Side chains at the interface of a minibinder and a putative dehydratase

The target was a putative pterin-4-alpha-carbinolamine dehydratase from Gammaproteobacteria, possibly a single domain of the protein. Its site comprised a helical face, an adjacent strand and nearby loops.

Target sequence: MSLSERQCRPCEGGTERLPVERARKLLRQLEDWRMDADGLEIKRTFRIEGFSRVLDFINRLAWLSHRQGHHPDFRVFPGGCVVRYSTHAIGGLSENDFICAARLDRLARD

Starting 68-residue minibinder: SGKRLEVEVKRRVDEDGKPYREVIIRVREEHYSWREAIPAMRELYTEFYEEKGIDVRFEVISISEDEQ

Folding the sequences together gives this model.
Amino acid sequence: MSLSERQCRPCEGGTERLPVERARKLLRQLEDWRMDADGLEIKRTFRIEGFSRVLDFINRLAWLSHRQGHHPDFRVFPGGCVVRYSTHAIGGLSENDFICAARLDRLARD
Amino acid sequence: SGKRLEVEVKRRVDEDGKPYREVIIRVREEHYSWREAIPAMRELYTEFYEEKGIDVRFEVISISEDEQ
Repeated sequence: MSLSERQCRPCEGGTERLPVERARKLLRQLEDWRMDADGLEIKRTFRIEGFSRVLDFINRLAWLSHRQGHHPDFRVFPGGCVVRYSTHAIGGLSENDFICAARLDRLARD
Repeated sequence: SGKRLEVEVKRRVDEDGKPYREVIIRVREEHYSWREAIPAMRELYTEFYEEKGIDVRFEVISISEDEQ
């Protein structure tokens, strides 16, 4: 089952952040995402011309985030948006970050 | 509930020395609360870029109840 077909799960007590090697394995299933050196965050830049179109993308990101119960941080600039996923409750990466990244990639293609 | 938006505007320069505004928007992770940043971004983009020609970059950060 691909990442984009999986469903995020709530981070309940006892959830641990992914070991770096496990996170790298999941990252290899994504193409345009980059992980930081410590394995605590992944990010992708989406190039979108026009501020109104960037806000349209952010609105769609909001819907995805609501449905998955998992929210990114992001930066907006006139040429696009940088989206960053991490799991605040554990101070690092969980499978949810990779599931949401894959689902966002699908949403961005449409 | 969950509508606490914290907005900070900083004067910055880019790598070429050109000025811009960095707008930091901190939102609670509650249901849909970060969507409230969208109208704020549009208003600030209009004020700085469309009216004054000043570049704007937005940083939208989710914060939890336990963070300062």

In the starting design, the binder's first helix laid Trp34, Ile38, Met41 and Tyr45 against a largely nonpolar target surface. Its third strand paired with the target's strand, with backbone hydrogen bonds from binder Phe58 and Val60 to target Val76 and Phe74. All structures and effects described here came from computation, not experiment. Each variant was made from, and compared with, the parent sequence, meaning the best design up to that point.

One would expect the first variant, Val60Ile, to bind more weakly than the parent sequence. Isoleucine kept this strand position's backbone hydrogen bond and packing with target Phe74, but neighbouring binder Glu59 stopped resting against target Arg75. The extra carbon may have disturbed a close fit, and valine was retained.

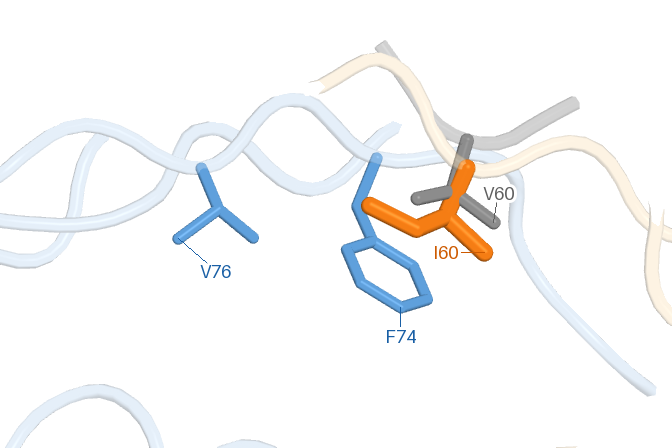
Val60Ile beside target Phe74 and Val76, with the old side chain in gray, the new one in orange and target residues in blue. Dashes in these pictures mark polar contacts in a single prediction; the text follows the consensus of the predictions, so the two can differ.

Glu59Met+Val60His was predicted to come out far behind the parent sequence. Binder Glu59 had formed salt bridges with target Arg75 and Arg84, and Val60 had lain against target Phe74. The variant could not be placed reliably, so its contacts were unknown. Removing the charge or putting a polar ring on a nonpolar surface could each have contributed.

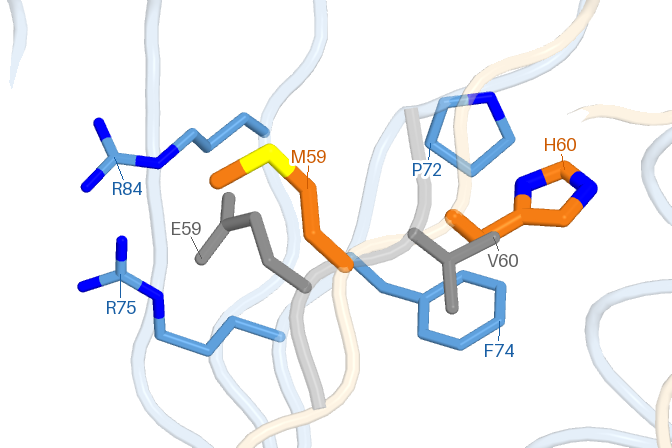
Glu59Met+Val60His with target Pro72, Phe74, Arg75 and Arg84.

The binder with Pro39Arg+Ser62Thr was computed to outbind the parent sequence, and both mutations were carried forward. Helix position 39 made no lasting target contact in either form. On the strand, Thr62 kept the backbone hydrogen bond to target Asp73 but lacked serine's bond to the backbone of target Pro72. These contacts did not explain the gain, although replacing a proline may have steadied the helix.

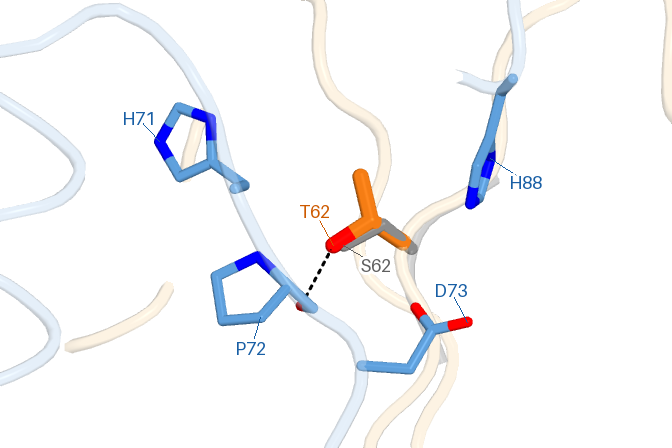
Ser62Thr with target His71, Pro72, Asp73 and His88.

The His31Tyr variant's predicted engagement with the target intensified, and it became the parent sequence. Histidine at this helix position had made no consistent contact, whereas tyrosine lay against target Ala62, Trp63 and His66. Seating a ring on that helical patch plausibly supplied the gain in this background.

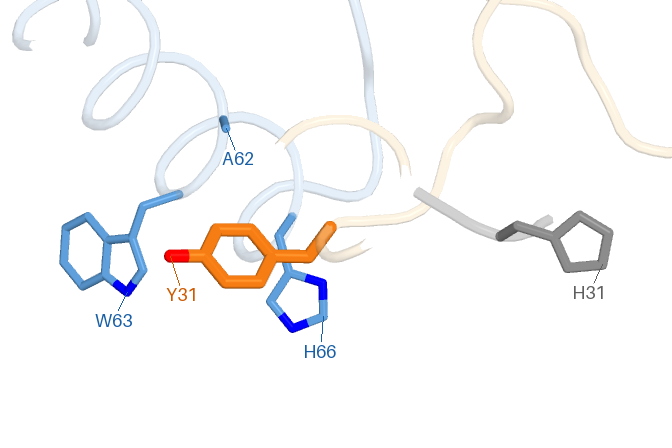
His31Tyr with target Ala62, Trp63 and His66, the old binder superimposed on the new pose.

Modelling indicated that Tyr32Glu+Arg35Gln strengthened the interface, so both helix mutations were kept. Binder Tyr32 had no persistent target contact by this stage, nor did glutamate, and Gln35 hydrogen-bonded to target Asn59 as arginine had. Elsewhere, binder Ile61 gained contact with target Asp73 while binder Ile38 lost target Leu55. This exchange offered no clear cause for the improvement.

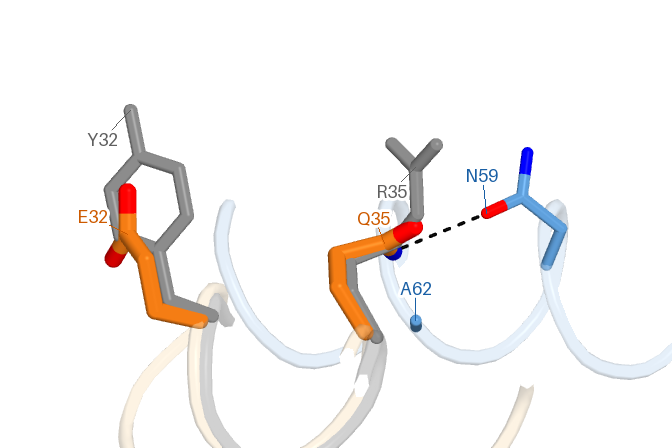
Tyr32Glu+Arg35Gln with target Asn59 and Ala62.

With Glu67Leu, the binder was expected to bind about as before, and the mutation was not adopted. Both side chains at this loop position rested on target His88, suggesting that the contact did not depend on a negative charge.

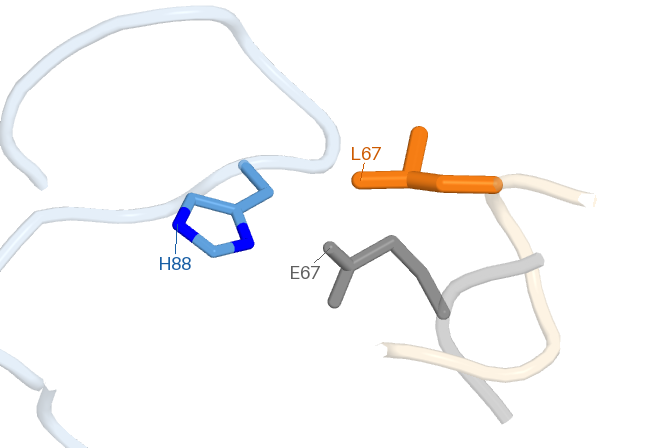
Glu67Leu beside target His88, the old binder superimposed on the new pose.

One would expect Glu29Tyr+Tyr31Asp to bind far more weakly than the parent sequence. In the binder's loop, Tyr29 kept glutamate's contact with target His71 and added target Gly69. Asp31 touched and hydrogen-bonded to target His66 but gave up target Ala62 and Trp63, while binder Met41 lost target Phe74. A short, charged side chain probably covered the helical patch poorly, though neither mutation was tried alone.

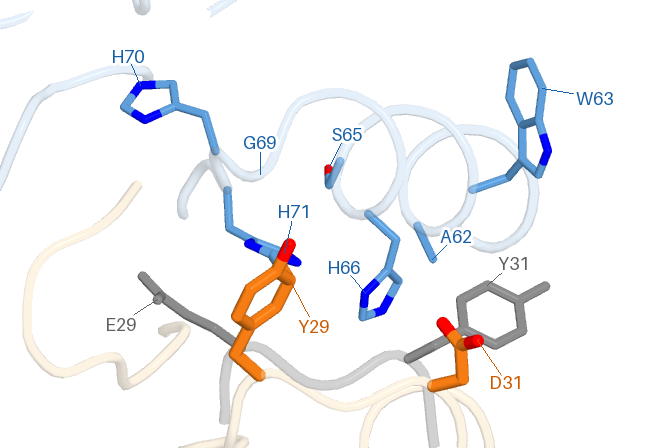
Glu29Tyr+Tyr31Asp with target residues including Ala62, Trp63, His66, Gly69 and His71.

Met41Leu+Tyr45Lys was predicted to fall behind the parent sequence. From the binder's helix, Met41 had reached target Leu55, Phe74 and Val76, whereas the shorter, branched leucine reached only Leu55. Lys45 still lay against target Phe51, but without tyrosine's aromatic ring. Either change could have thinned the nonpolar packing.

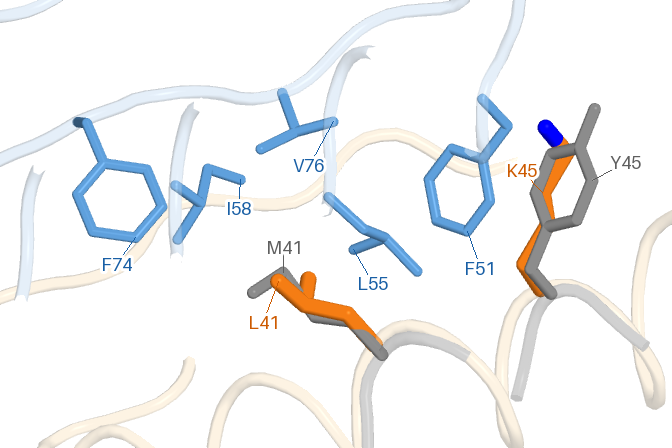
Met41Leu+Tyr45Lys with target Phe51, Leu55, Ile58, Phe74 and Val76.

The binder with Trp34Phe+Phe58Trp greatly underperformed the parent sequence in the calculations. Phe34 retained target Ala62, His71 and Phe74 but lost Leu61 and Pro72, which the larger indole had reached. On the strand, Trp58 preserved phenylalanine's packing with target Phe51 and Val76 and its backbone bond to Val76. Binder Met41 also lost target Phe74. Underfilling around position 34 was a plausible cause, but added bulk at 58 could not be excluded.

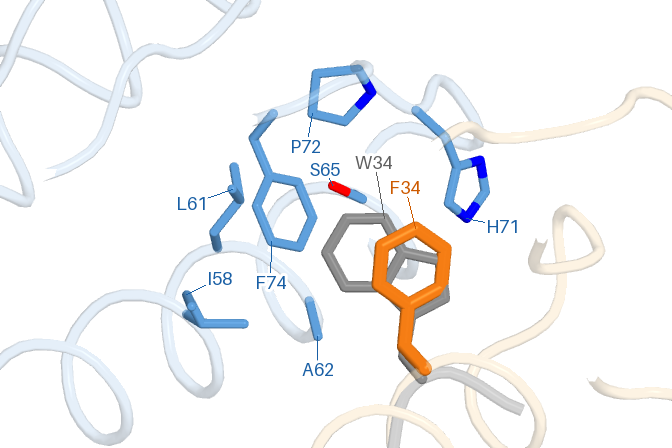
Trp34Phe with target residues including Leu61, Ala62, His71, Pro72 and Phe74.

The Gln35Asn+Glu59Arg variant's modelled engagement faded. Asparagine, one carbon shorter than glutamine, only grazed target Asn59 and lost the hydrogen bond. Binder Arg59 gave up glutamate's salt bridge with target Arg84 and lay against target Arg75, bringing two positive charges together. Both shorter reach and repulsion probably mattered.

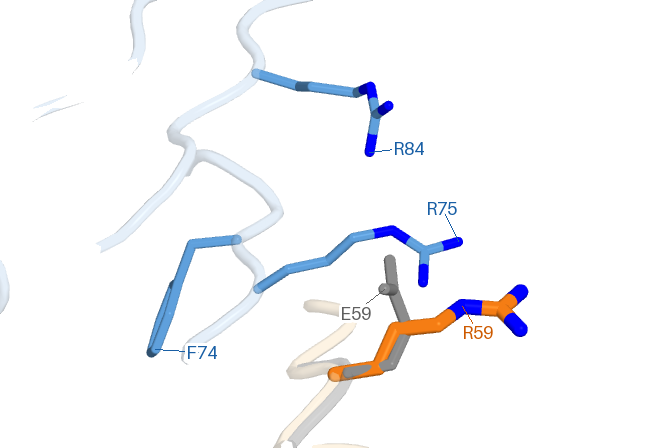
Glu59Arg with target Phe74, Arg75 and Arg84.

Modelling indicated that Tyr31Gly+Glu59Asp greatly weakened the interface. Glycine lost all of tyrosine's packing on target Ala62, Trp63 and His66. Asp59 still made a salt bridge, though with target Arg75 instead of Arg84, and binder Trp34 gained target Ile58. Since a charge pair survived, the missing ring, or glycine's tendency to loosen helices, seemed the likelier cause, although the pairing left this unproven.

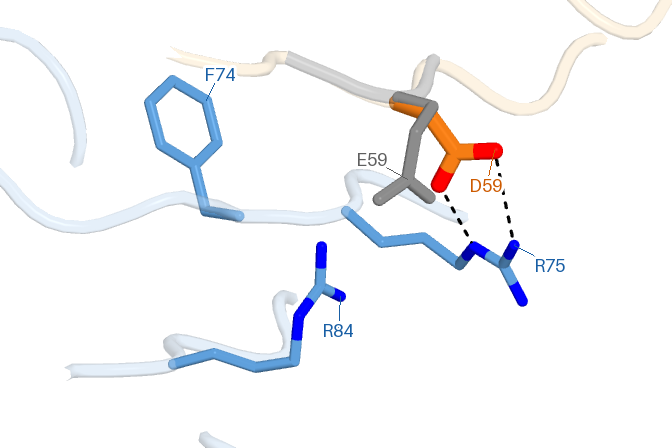
Glu59Asp with target Phe74, Arg75 and Arg84.

With Glu30Thr, predicted binding stayed much as before, and the parent sequence was retained. Glutamate in this binder loop had no stable target contact, and threonine merely brushed target His71, consistent with a peripheral position.

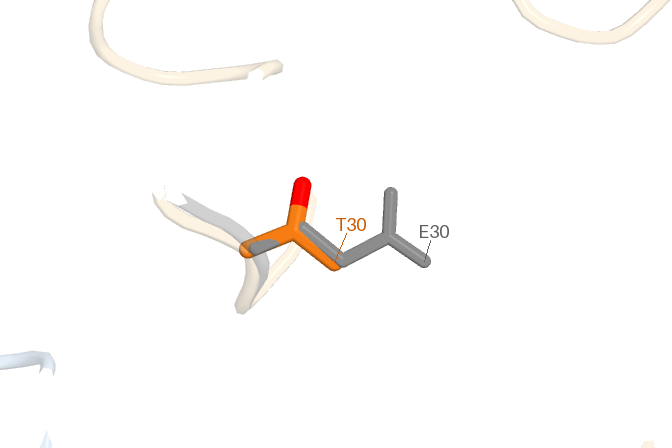
Glu30Thr, with no target residue near enough to be drawn.

One would expect Ala37Leu+Asp66Ser to bind more tightly, and this variant became the parent sequence. Leu37 extended from the helix to target Phe74, which alanine had not reached, and binder Glu29 gained a backbone hydrogen bond to target His71. Binder loop position 66 had no lasting contact before or after. The new nonpolar packing was an attractive explanation, but it was not isolated.

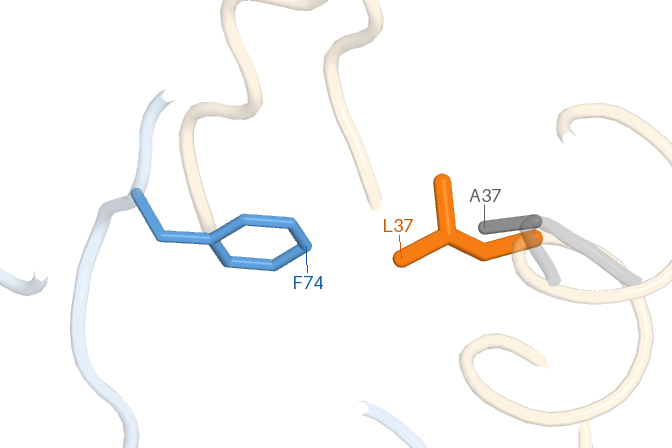
Ala37Leu beside target Phe74.

Leu37His+Val56Ile was predicted to come out far behind the new parent sequence. His37 still touched target Phe74. On the binder's strand, Val56 had skimmed target Val76 and Pro78, and isoleucine skimmed only Pro78. Binder Glu29 lost its backbone bond to target His71, and binder Met41 lost target Val76. Polar histidine may have suited this surface less well than leucine, or the larger Ile56 may have shifted nearby packing.

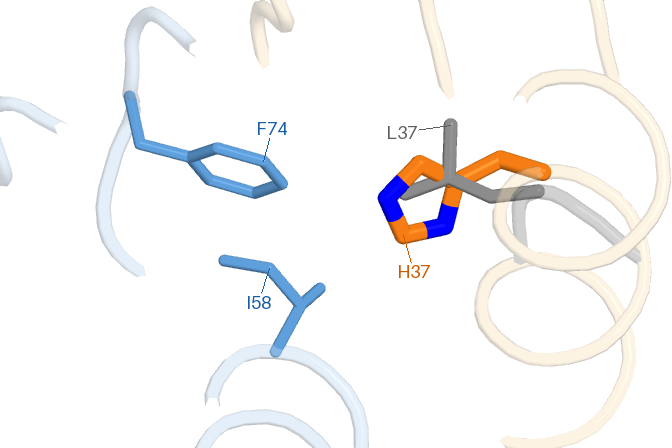
Leu37His with target Ile58 and Phe74.

The binder with Trp34Ser+Arg42Tyr was computed to underperform the parent sequence by a wide margin. Serine exchanged tryptophan's broad packing for a faint contact with target Ala62, while Tyr42, further along the helix, lay on target Leu55 as arginine had. Binder Ile38 gained target Leu55, but binder Tyr31, Gln35 and Leu37 lost their respective interactions with target Ala62, Asn59 and Phe74. Together with the earlier phenylalanine variant, this suggested that Trp34 anchored the helix.

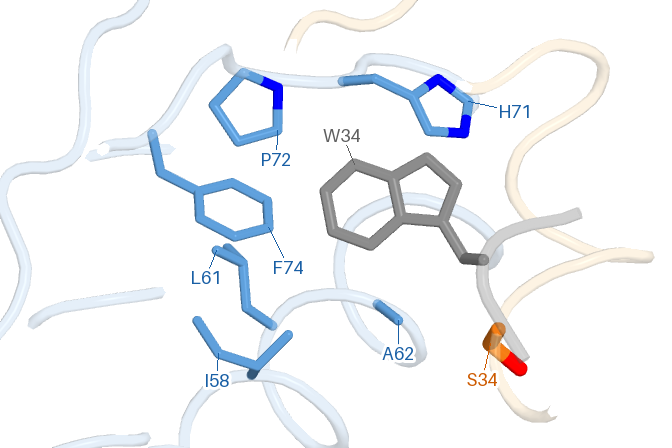
Trp34Ser with target Ile58, Leu61, Ala62, His71, Pro72 and Phe74.

The Tyr31His variant's predicted engagement remained about steady, so tyrosine stayed. Tyr31 by now touched target Ala62 and His66, and the restored histidine reached both plus Trp63, although binder Glu29 lost its backbone bond to target His71. Histidine had made no consistent contact here earlier, so the intervening mutations apparently allowed either ring to settle.

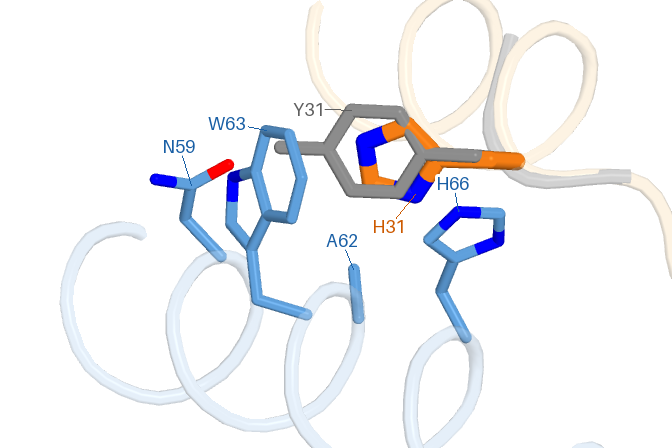
Tyr31His with target Asn59, Ala62, Trp63 and His66.

The best design overall carried His31Tyr+Tyr32Glu+Arg35Gln+Ala37Leu+Pro39Arg+Ser62Thr+Asp66Ser. It was predicted to bind far better than the starting design, with a confidently modelled interface.

Final sequence: SGKRLEVEVKRRVDEDGKPYREVIIRVREEYESWQELIRAMRELYTEFYEEKGIDVRFEVITISESEQ

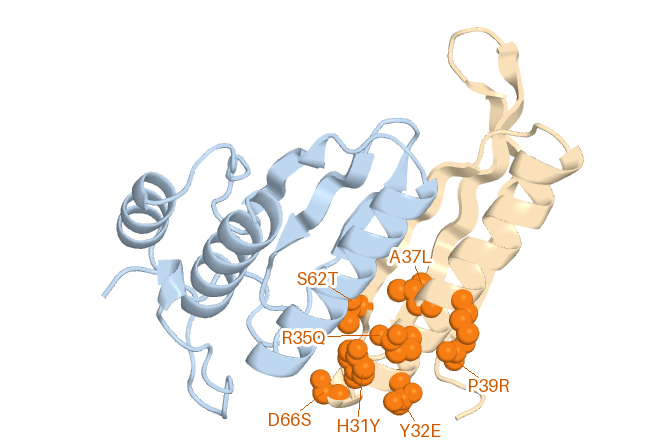
The final complex, with the target in pale blue, the binder in pale orange and side chains that differ from the start as orange spheres.

For this target, the predictions favored a binder helix with broad nonpolar coverage: tryptophan at 34 among target Leu61, Ala62, His71, Pro72 and Phe74, leucine at 37 on target Phe74, and methionine at 41 spanning target Leu55, Phe74 and Val76. Binder Ile38 on target Ile58 and binder Tyr45 on target Phe51 completed that face. A ring at 31, tyrosine or in the final background histidine, suited target Ala62 and His66, and position 35 did best with a polar side chain long enough to hydrogen-bond to target Asn59.

Along the binder's strand, the predictions favored keeping the backbone pairing through Phe58 and a compact Val60, with an acidic residue at 59 facing target Arg75 and Arg84. They disfavored smaller residues at 34, loss of the ring at 31, histidine at 37, extra bulk at 60 and positive charge at 59. Most of these preferences were inferred from paired mutations, which left the contribution of each position less certain than the overall pattern.